# Mutational analysis of a nanobody directed at a receiver domain

A glutamate projects from a helix at the centre of the site, where several side chains of the starting nanobody gather around it. The helix belongs to the target, a cyclic-phosphate processing Receiver domain-containing protein from Bacillaceae. All structures and binding effects described here, however plausible, are computed rather than measured.

Target sequence, possibly one domain of the protein: MKLFVDDTRPVPYGFLLANSADEAISLCEQHHFDLISLDFNLGFRKKTGLDFIKEFINRGLYVAHINIHSDDQIDVRYIIEEINLAIIEGKLNKEMMITRISY

Starting nanobody: QLQLVESGGGLVQAGGSLRLSCTASGSTNAMGWFRQGPGKEREFVAVIFRVSGRTYYVDSVKGRFTISRDNAKNTLYLQMNSLKSEDTAVYYCAADGEDDPKLFNYWGKGTRVTVSS

Here is the predicted structure of the unmutated complex.
């Protein structure tokens, strides 16, 4: 299964959609995903993709492949740094795939 | 070909302080310190990230060591306080390149720290 976390873009073929960080967390607790594609900006004054990844890690959830489809390079860097920190802490597997495909 | 050059190592009495520096030849994202004590494998000490400024320390140095960086100078620091004999090691600077997909793939040659009783 593939999860697309975005509040504005059309969901790509073969993905389930989450419109918010909280919805994405709920779906990750209910389903096993092989890929999560994550946007940073999930709406005005809403939790971000960074908030999602922090909570994902804190709950001990796992996915083999994270894609970051945000356009802003600084936003992407915040998410990548959080993932890399979790790898150093031993909370995520260093073999996790990280990609930057835009949908 | 990112190059990392450490400095600041030396001999210090237990309870003393020392400040290590590492200058990178270009921009980095993660920068960190590792160390290798006599007869031991190299171990993680601390990391700092460029954008978030997040830091992380191995438990044995928390509260005694402070990692920091000056991004304008491409320079990493390790302030080492309340030094103990078990801190004796060769200290290595490590980094990823700004566009490098692999964490900590560049290493300095190390600087020796000896803590005497």
């Amino acid at each position: 299964m593939k999860l697309f976390v975005d509040d504005t873009r059309p969901v790509p073929y073969g993905f389930l959609l989450a419109n918010s960080a909280d919805e994405a967390i709920s779906l990750c607790e209910q389903h096993h995903f092989d890929l999560i594609s994550l946007d940073f900006n999930l709406g005005f004054r809403k939790k971000t993709g960074l908030d999602f990844i922090k909570e994902f890690i804190n709950r001990g959830l796992y996915v083999a492949h994270i894609n970051i489809h945000s356009d802003d390079q600084i936003d992407v860097r915040y998410i990548i740094e959080e993932i890399n920190l979790a790898i150093i802490e031993g909370k995520l597997n260093k073999e996790m795939m990280i990609t930057r495909i835009s949908y | 070909q990112l190059q990392l050059v450490e400095s600041g190592g030396g001999l210090v009495q237990a309870g003393g302080s020392l400040r290590l520096s590492c200058t990178a030849s270009g921009s980095t994202n993660a920068m960190g310190w590792f160390r290798q004590g006599p007869g031991k494998e190299r171990e993680f000490v601390a990391v700092i990230f460029r954008v978030s400024g997040r830091t992380y320390y191995v438990d044995s140095v928390k509260g005694r060591f402070t990692i920091s960086r000056d991004n304008a100078k491409n320079t990493l620091y390790l302030q080492m306080n309340s030094l103990k004999s078990e801190d004796t090691a060769v200290y290595y600077c490590a980094a990823d390149g700004e566009d490098d997909p692999k964490l900590f793939n560049y290493w300095g040659k190390g600087t020796r720290v000896t803590v005497s009783s």

Numbering is sequential along each chain and follows no antibody scheme. The glutamate, target E81, touches binder N29, F49, V51 and S52. Further along the helix, target I88 meets binder F44, V47, Y56, L103 and F104. Each candidate is made from the best design so far, called the reference, and compared with it. Mutations are always in the binder.

(1) K102Y replaces a lysine that has no stable contact with the target. Computed binding is essentially unchanged, and the starting design remains the reference. The tyrosine rests on target I98 and hydrogen-bonds to its backbone, while the main chain of binder D100 and P101 gains bonds to target R77 and N84, respectively. Additional contacts evidently do not guarantee a higher rank.

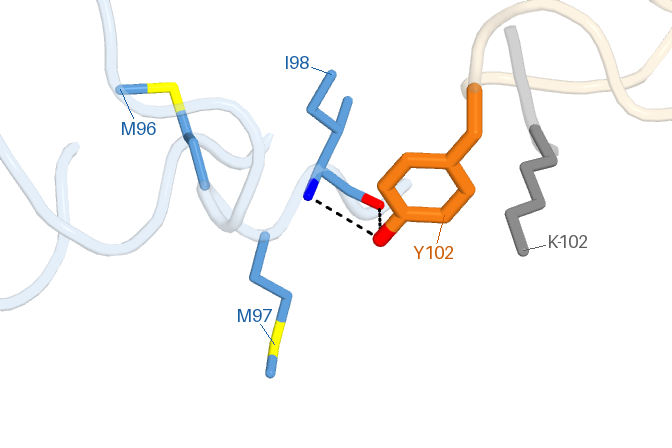
K102Y beside target M96, M97 and I98, with the old side chain gray, the new one orange and the target's residues blue. These views use one predicted model apiece and draw its polar contacts as dashes; the text goes by what most predictions agree on, which may be fewer bonds.

(2) F49Y adds a hydroxyl to a ring that lies against target E81, N84 and L85. The candidate ranks far worse and is set aside. No reliable pose emerges, so the new contacts are unknown. One possibility is that the ring fits too closely to leave room for a polar group at its tip.

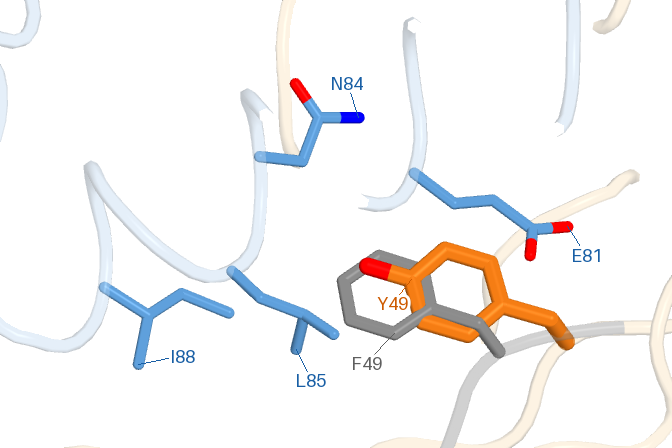
F49Y with target E81, N84, L85 and I88.

(3) P101L alters a proline in the third binding loop that makes no lasting contact. Computed binding goes up, and this candidate becomes the reference. The leucine packs against target I80, I98, T99 and R100, and its backbone bonds to target N84. Binder R50, D100 and K102 gain hydrogen bonds, although binder N29 leaves target E81. The benefit probably comes from reaching between the helix and the neighbouring strand, and from freeing a backbone amide that proline cannot offer.

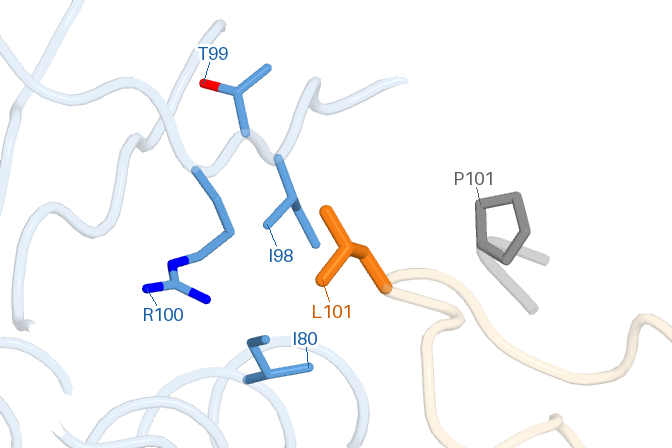
P101L with target I80, I98, T99 and R100.

(4) V51G/Y56V shrinks a valine that covers target R77 and Y78, with a backbone bond to E81, and a tyrosine that spans target L85, I88 and E89. Computed binding goes down sharply, and neither mutation is kept. The glycine only grazes target R77, the new valine retains just L85, and binder V47, F49 and R50 also lose contacts. Uncovering so much of the helix is the likely cause, though the two effects cannot be separated.

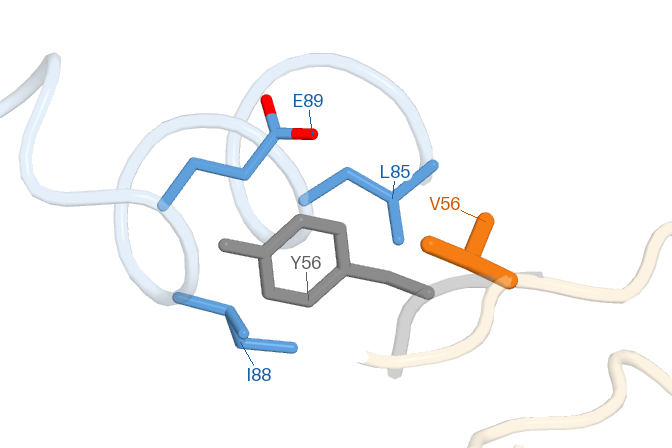
Y56V with target L85, I88 and E89.

(5) V51I enlarges the same valine, which sits on target R77 and Y78. The candidate ranks level with the reference and is not adopted. Isoleucine preserves the backbone bond to target E81 and adds packing on target I74 and E81, which suggests that valine already supplies most of the useful surface.

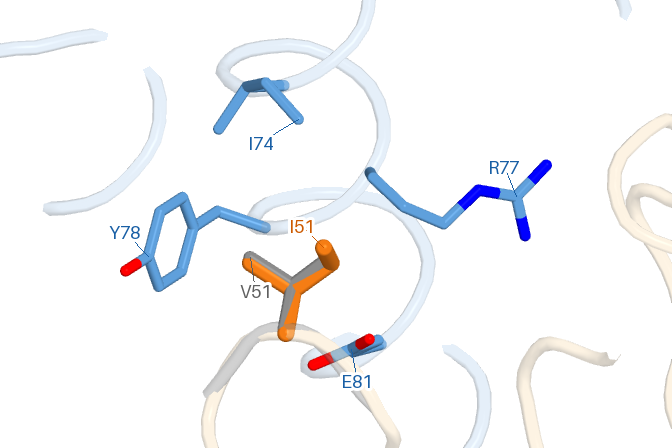
V51I with target I74, R77, Y78 and E81.

(6) N29G removes a side chain that, in the reference, leans on target R77. Computed binding holds steady, and the asparagine stays. Glycine makes no persistent contact, so the neutral amide appears to contribute little.

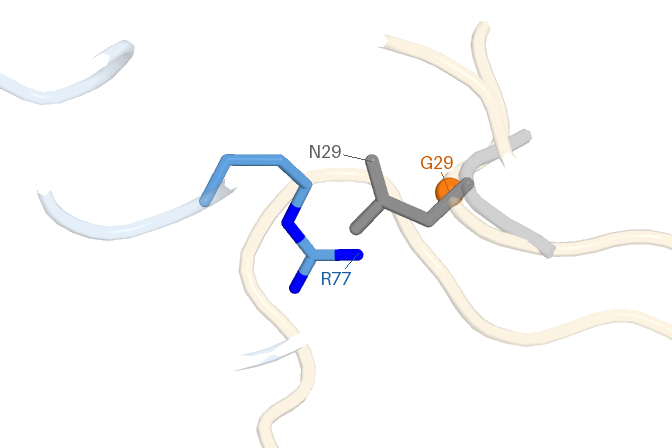
N29G beside target R77.

(7) R50N/L101A changes an arginine whose backbone bonds to target E81, together with the leucine lying on target I80, I98, T99 and R100. The pair ranks lower and is dropped. The asparagine scarcely reaches target E81, and the alanine keeps only target I98 and the backbone bond to N84. Binder K102 also loses its bonds to the backbone of target K94 and M96. Either the lost bond at position 50 or the reduced packing at 101 could be responsible.

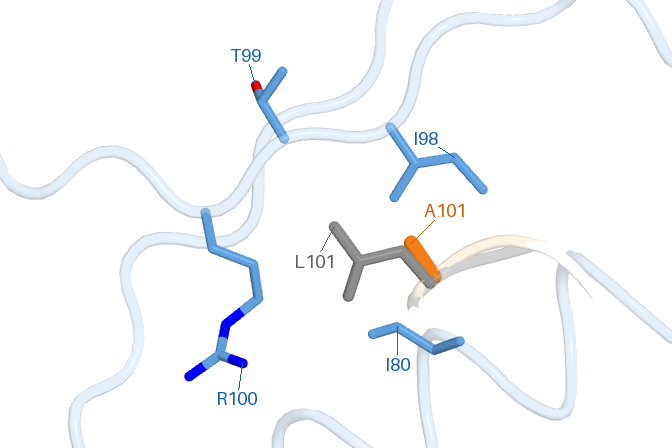
L101A with target I80, I98, T99 and R100.

(8) L101N exchanges that leucine, set between target I80 and the strand, for a polar residue of similar size. The rank is about the same, so leucine is retained. Asparagine gives up target I80 and T99, and binder K102 again loses its bonds, but the new amide hydrogen-bonds to target R100 and the backbone of target I98. Polar contacts seem able to compensate for lost packing here.

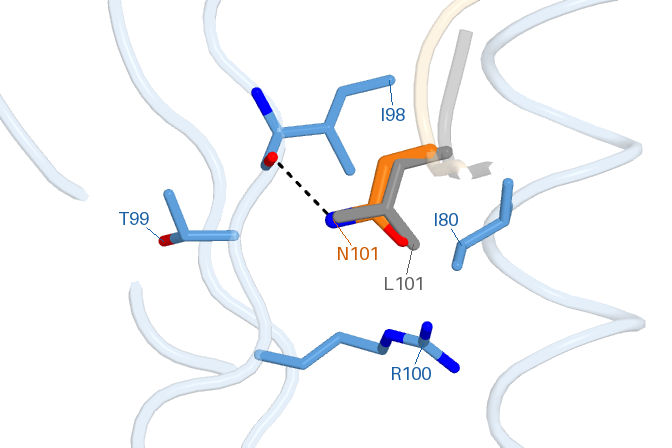
L101N with target I80, I98, T99 and R100.

(9) L101M puts an unbranched hydrophobic chain where leucine meets target I80, I98, T99 and R100. Computed binding shows no real change, and the reference stands. Methionine reproduces these contacts and the backbone bond to target N84, implying that the exact shape of leucine is not required.

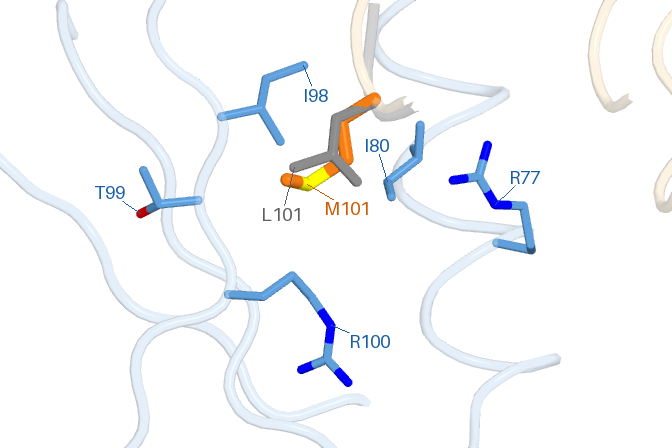
L101M with target R77, I80, I98, T99 and R100.

(10) R50M/K102W replaces the arginine whose main chain bonds to target E81, and a lysine that now touches target I98 and bonds to the backbone of K94 and M96. Computed binding goes down, and both mutations are discarded. Methionine hardly contacts target E81, tryptophan lies across target M96, M97 and I98 without the lysine's bonds, and binder V47 parts from target I88. The added packing apparently fails to repay these losses. Both replacements of binder R50 accompany loss of its backbone bond, but neither is tested alone.

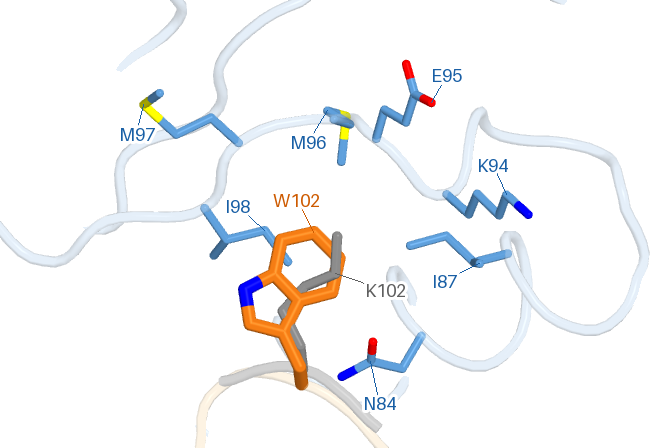
K102W with target N84, I87, K94, E95, M96, M97 and I98.

(11) S52K changes a serine that touches target Y78 and bonds to target E81 through both backbone and hydroxyl. The candidate ranks worse, so serine stays. Lysine keeps the Y78 contact but loses the bonds and approaches the like-charged target K54. Binder R54 and E98 also lose contacts. A short hydroxyl probably suits the geometry at this glutamate better than a long cation does, despite the opposite charges.

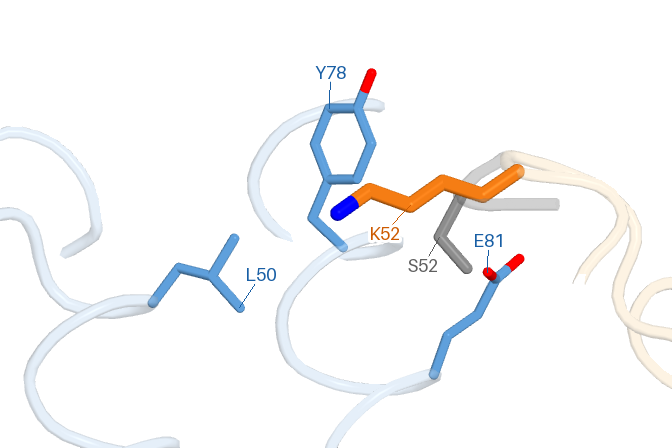
S52K with target L50, Y78 and E81.

(12) N29D/K102Y/L103P alters the asparagine on target R77, the lysine bonded to target K94 and M96, and a leucine against target N84 and I88. The combination ranks higher and becomes the reference. Aspartate forms a salt bridge with target R77, despite lying near the like-charged E81. Tyrosine bonds to the backbone of target M96 and I98, while proline keeps the leucine's contacts and may stiffen the loop. No single mutation can be credited, and K102Y alone makes no clear difference in the starting design.

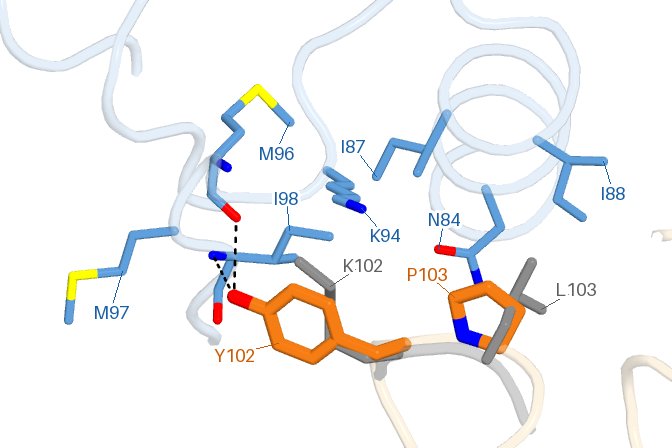
K102Y/L103P with target N84, I87, I88, K94, M96, M97 and I98.

(13) D29K/F49Q/P103A replaces the aspartate paired with target R77, the phenylalanine on target E81, N84 and L85, and the proline on target N84 and I88. Computed binding goes down steeply, leaving the reference in place. The nanobody cannot be positioned with confidence, so contacts offer no explanation. Charge reversal beside the arginine and loss of the aromatic ring are both plausible causes.

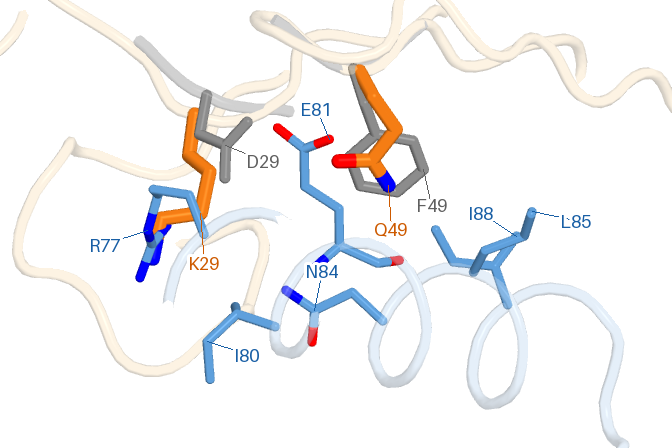
D29K/F49Q laid onto the pose of the reference, with target R77, I80, E81, N84, L85 and I88.

(14) V51I returns in the newer reference, where valine contacts target R77, Y78 and E81. The two designs rank about equally, and valine is kept. Isoleucine again extends to target I74 and maintains the backbone bond to target E81, so the longer reach appears dispensable in both backgrounds.

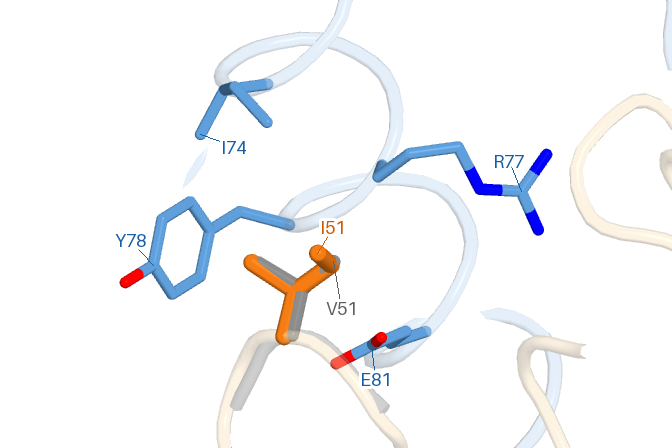
V51I beside target I74, R77, Y78 and E81.

(15) L101N/Y102Q changes the leucine bridging target I80 and the strand, and the tyrosine bonded to the backbone of target M96 and I98. This candidate ranks lower and is not carried forward. Asparagine holds target N84 and I98 but lacks the bond to target R100 seen in candidate 8, and glutamine bonds only to target M96. Since L101N alone is tolerated in the earlier background, the loss may reflect Y102Q or the thinning of contacts at adjacent positions together.

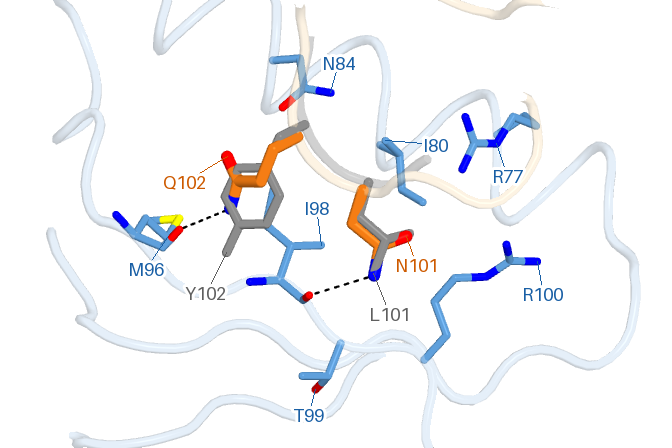
L101N/Y102Q with target R77, I80, N84, M96, I98, T99 and R100.

(16) R54S/D96S removes an arginine that forms a salt bridge with target E82 and rests on L85, along with an aspartate that only brushes target N84. Computed binding goes up, making this the reference. Binder S54 has marginal contact with target L85, and binder S96 has no stable partner, so the contacts do not explain the gain. There may be less cost in stripping water from charged groups at the edge of the interface.

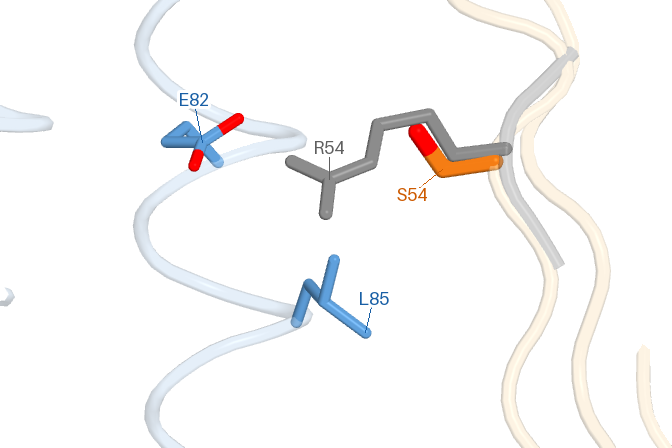
R54S with target E82 and L85.

(17) F49I/E98D substitutes the ring lying on target E81, N84 and L85, and shortens a glutamate whose backbone bonds to target R77. The candidate ranks far lower and is rejected. Aspartate preserves that bond, whereas isoleucine reaches only target E81. Binder S52 and Y56 also lose their packing on target Y78 and L85, respectively. F49I is the likelier cause, given the sensitivity of this position in candidate 2, although it is not isolated.

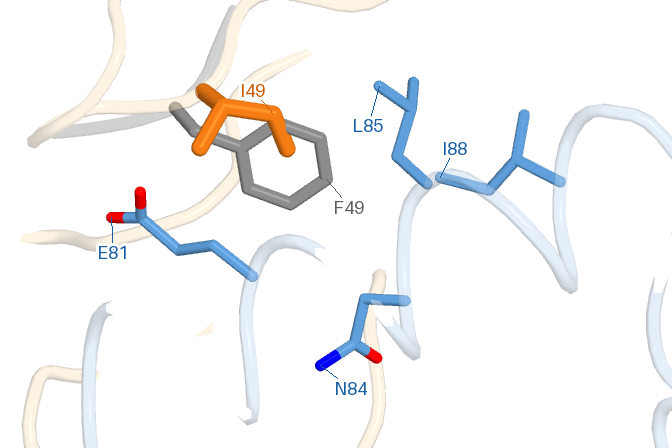
F49I with target E81, N84, L85 and I88.

(18) D29N/S96D/E98L reverts the aspartate paired with target R77 and a serine with no stable contact, and replaces the glutamate whose backbone bonds to the same arginine. Computed binding goes down, and the reference is unchanged. Asparagine touches target R77 without a salt bridge, while binder D96 and L98 merely skim it. Weaker polar engagement of this arginine is a reasonable explanation, but the share of each mutation is unknown.

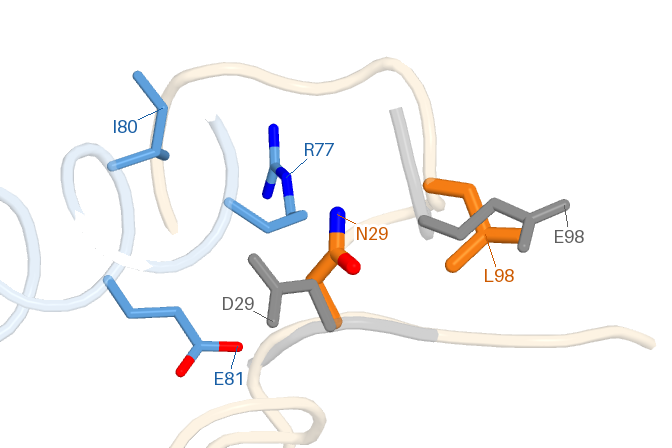
D29N/E98L with target R77, I80 and E81.

The best design overall is candidate 16, which carries N29D/R54S/D96S/P101L/K102Y/L103P. It ranks far better than the starting nanobody, and its interface is predicted with confidence.

Final sequence: QLQLVESGGGLVQAGGSLRLSCTASGSTDAMGWFRQGPGKEREFVAVIFRVSGSTYYVDSVKGRFTISRDNAKNTLYLQMNSLKSEDTAVYYCAASGEDDLYPFNYWGKGTRVTVSS

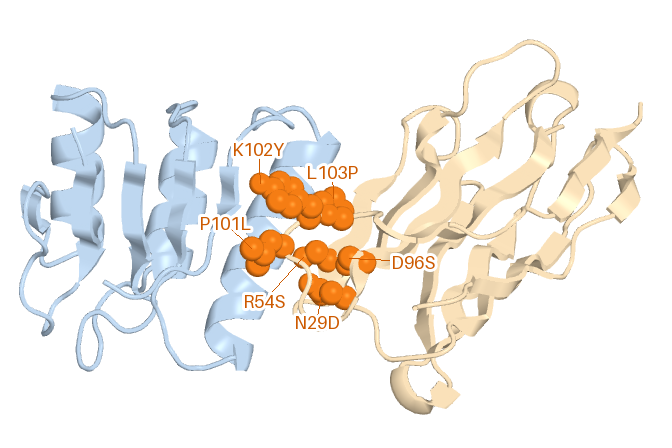
The final complex, with the target pale blue, the binder pale orange and the side chains that differ from the start as orange spheres.

The predictions favor a binder that covers the target helix with hydrophobic side chains while satisfying its charged residues. On the binder, this means phenylalanine at 49, valine or isoleucine at 51, and tyrosine at 56, which joins F44, V47, P103 and F104 around target I88. Target E81 takes hydrogen bonds from the binder backbone at 50 to 52 and from the small side chain of S52. Target R77 is met by binder D29 and the backbone of binder E98 and D100.

Beside the target strand, binder position 101 favors leucine or methionine, with asparagine tolerated where it can form compensating bonds. Binder Y102 and P103 are supported as a set with D29, and S54 and S96 as a pair. The predictions argue against tyrosine at 49 and probably other replacements there, lysine at 52, and shrinking 51 and 56 together. Less directly, they also discourage mutations that cost the hydrogen bonds made at binder positions 50, 98 and 102.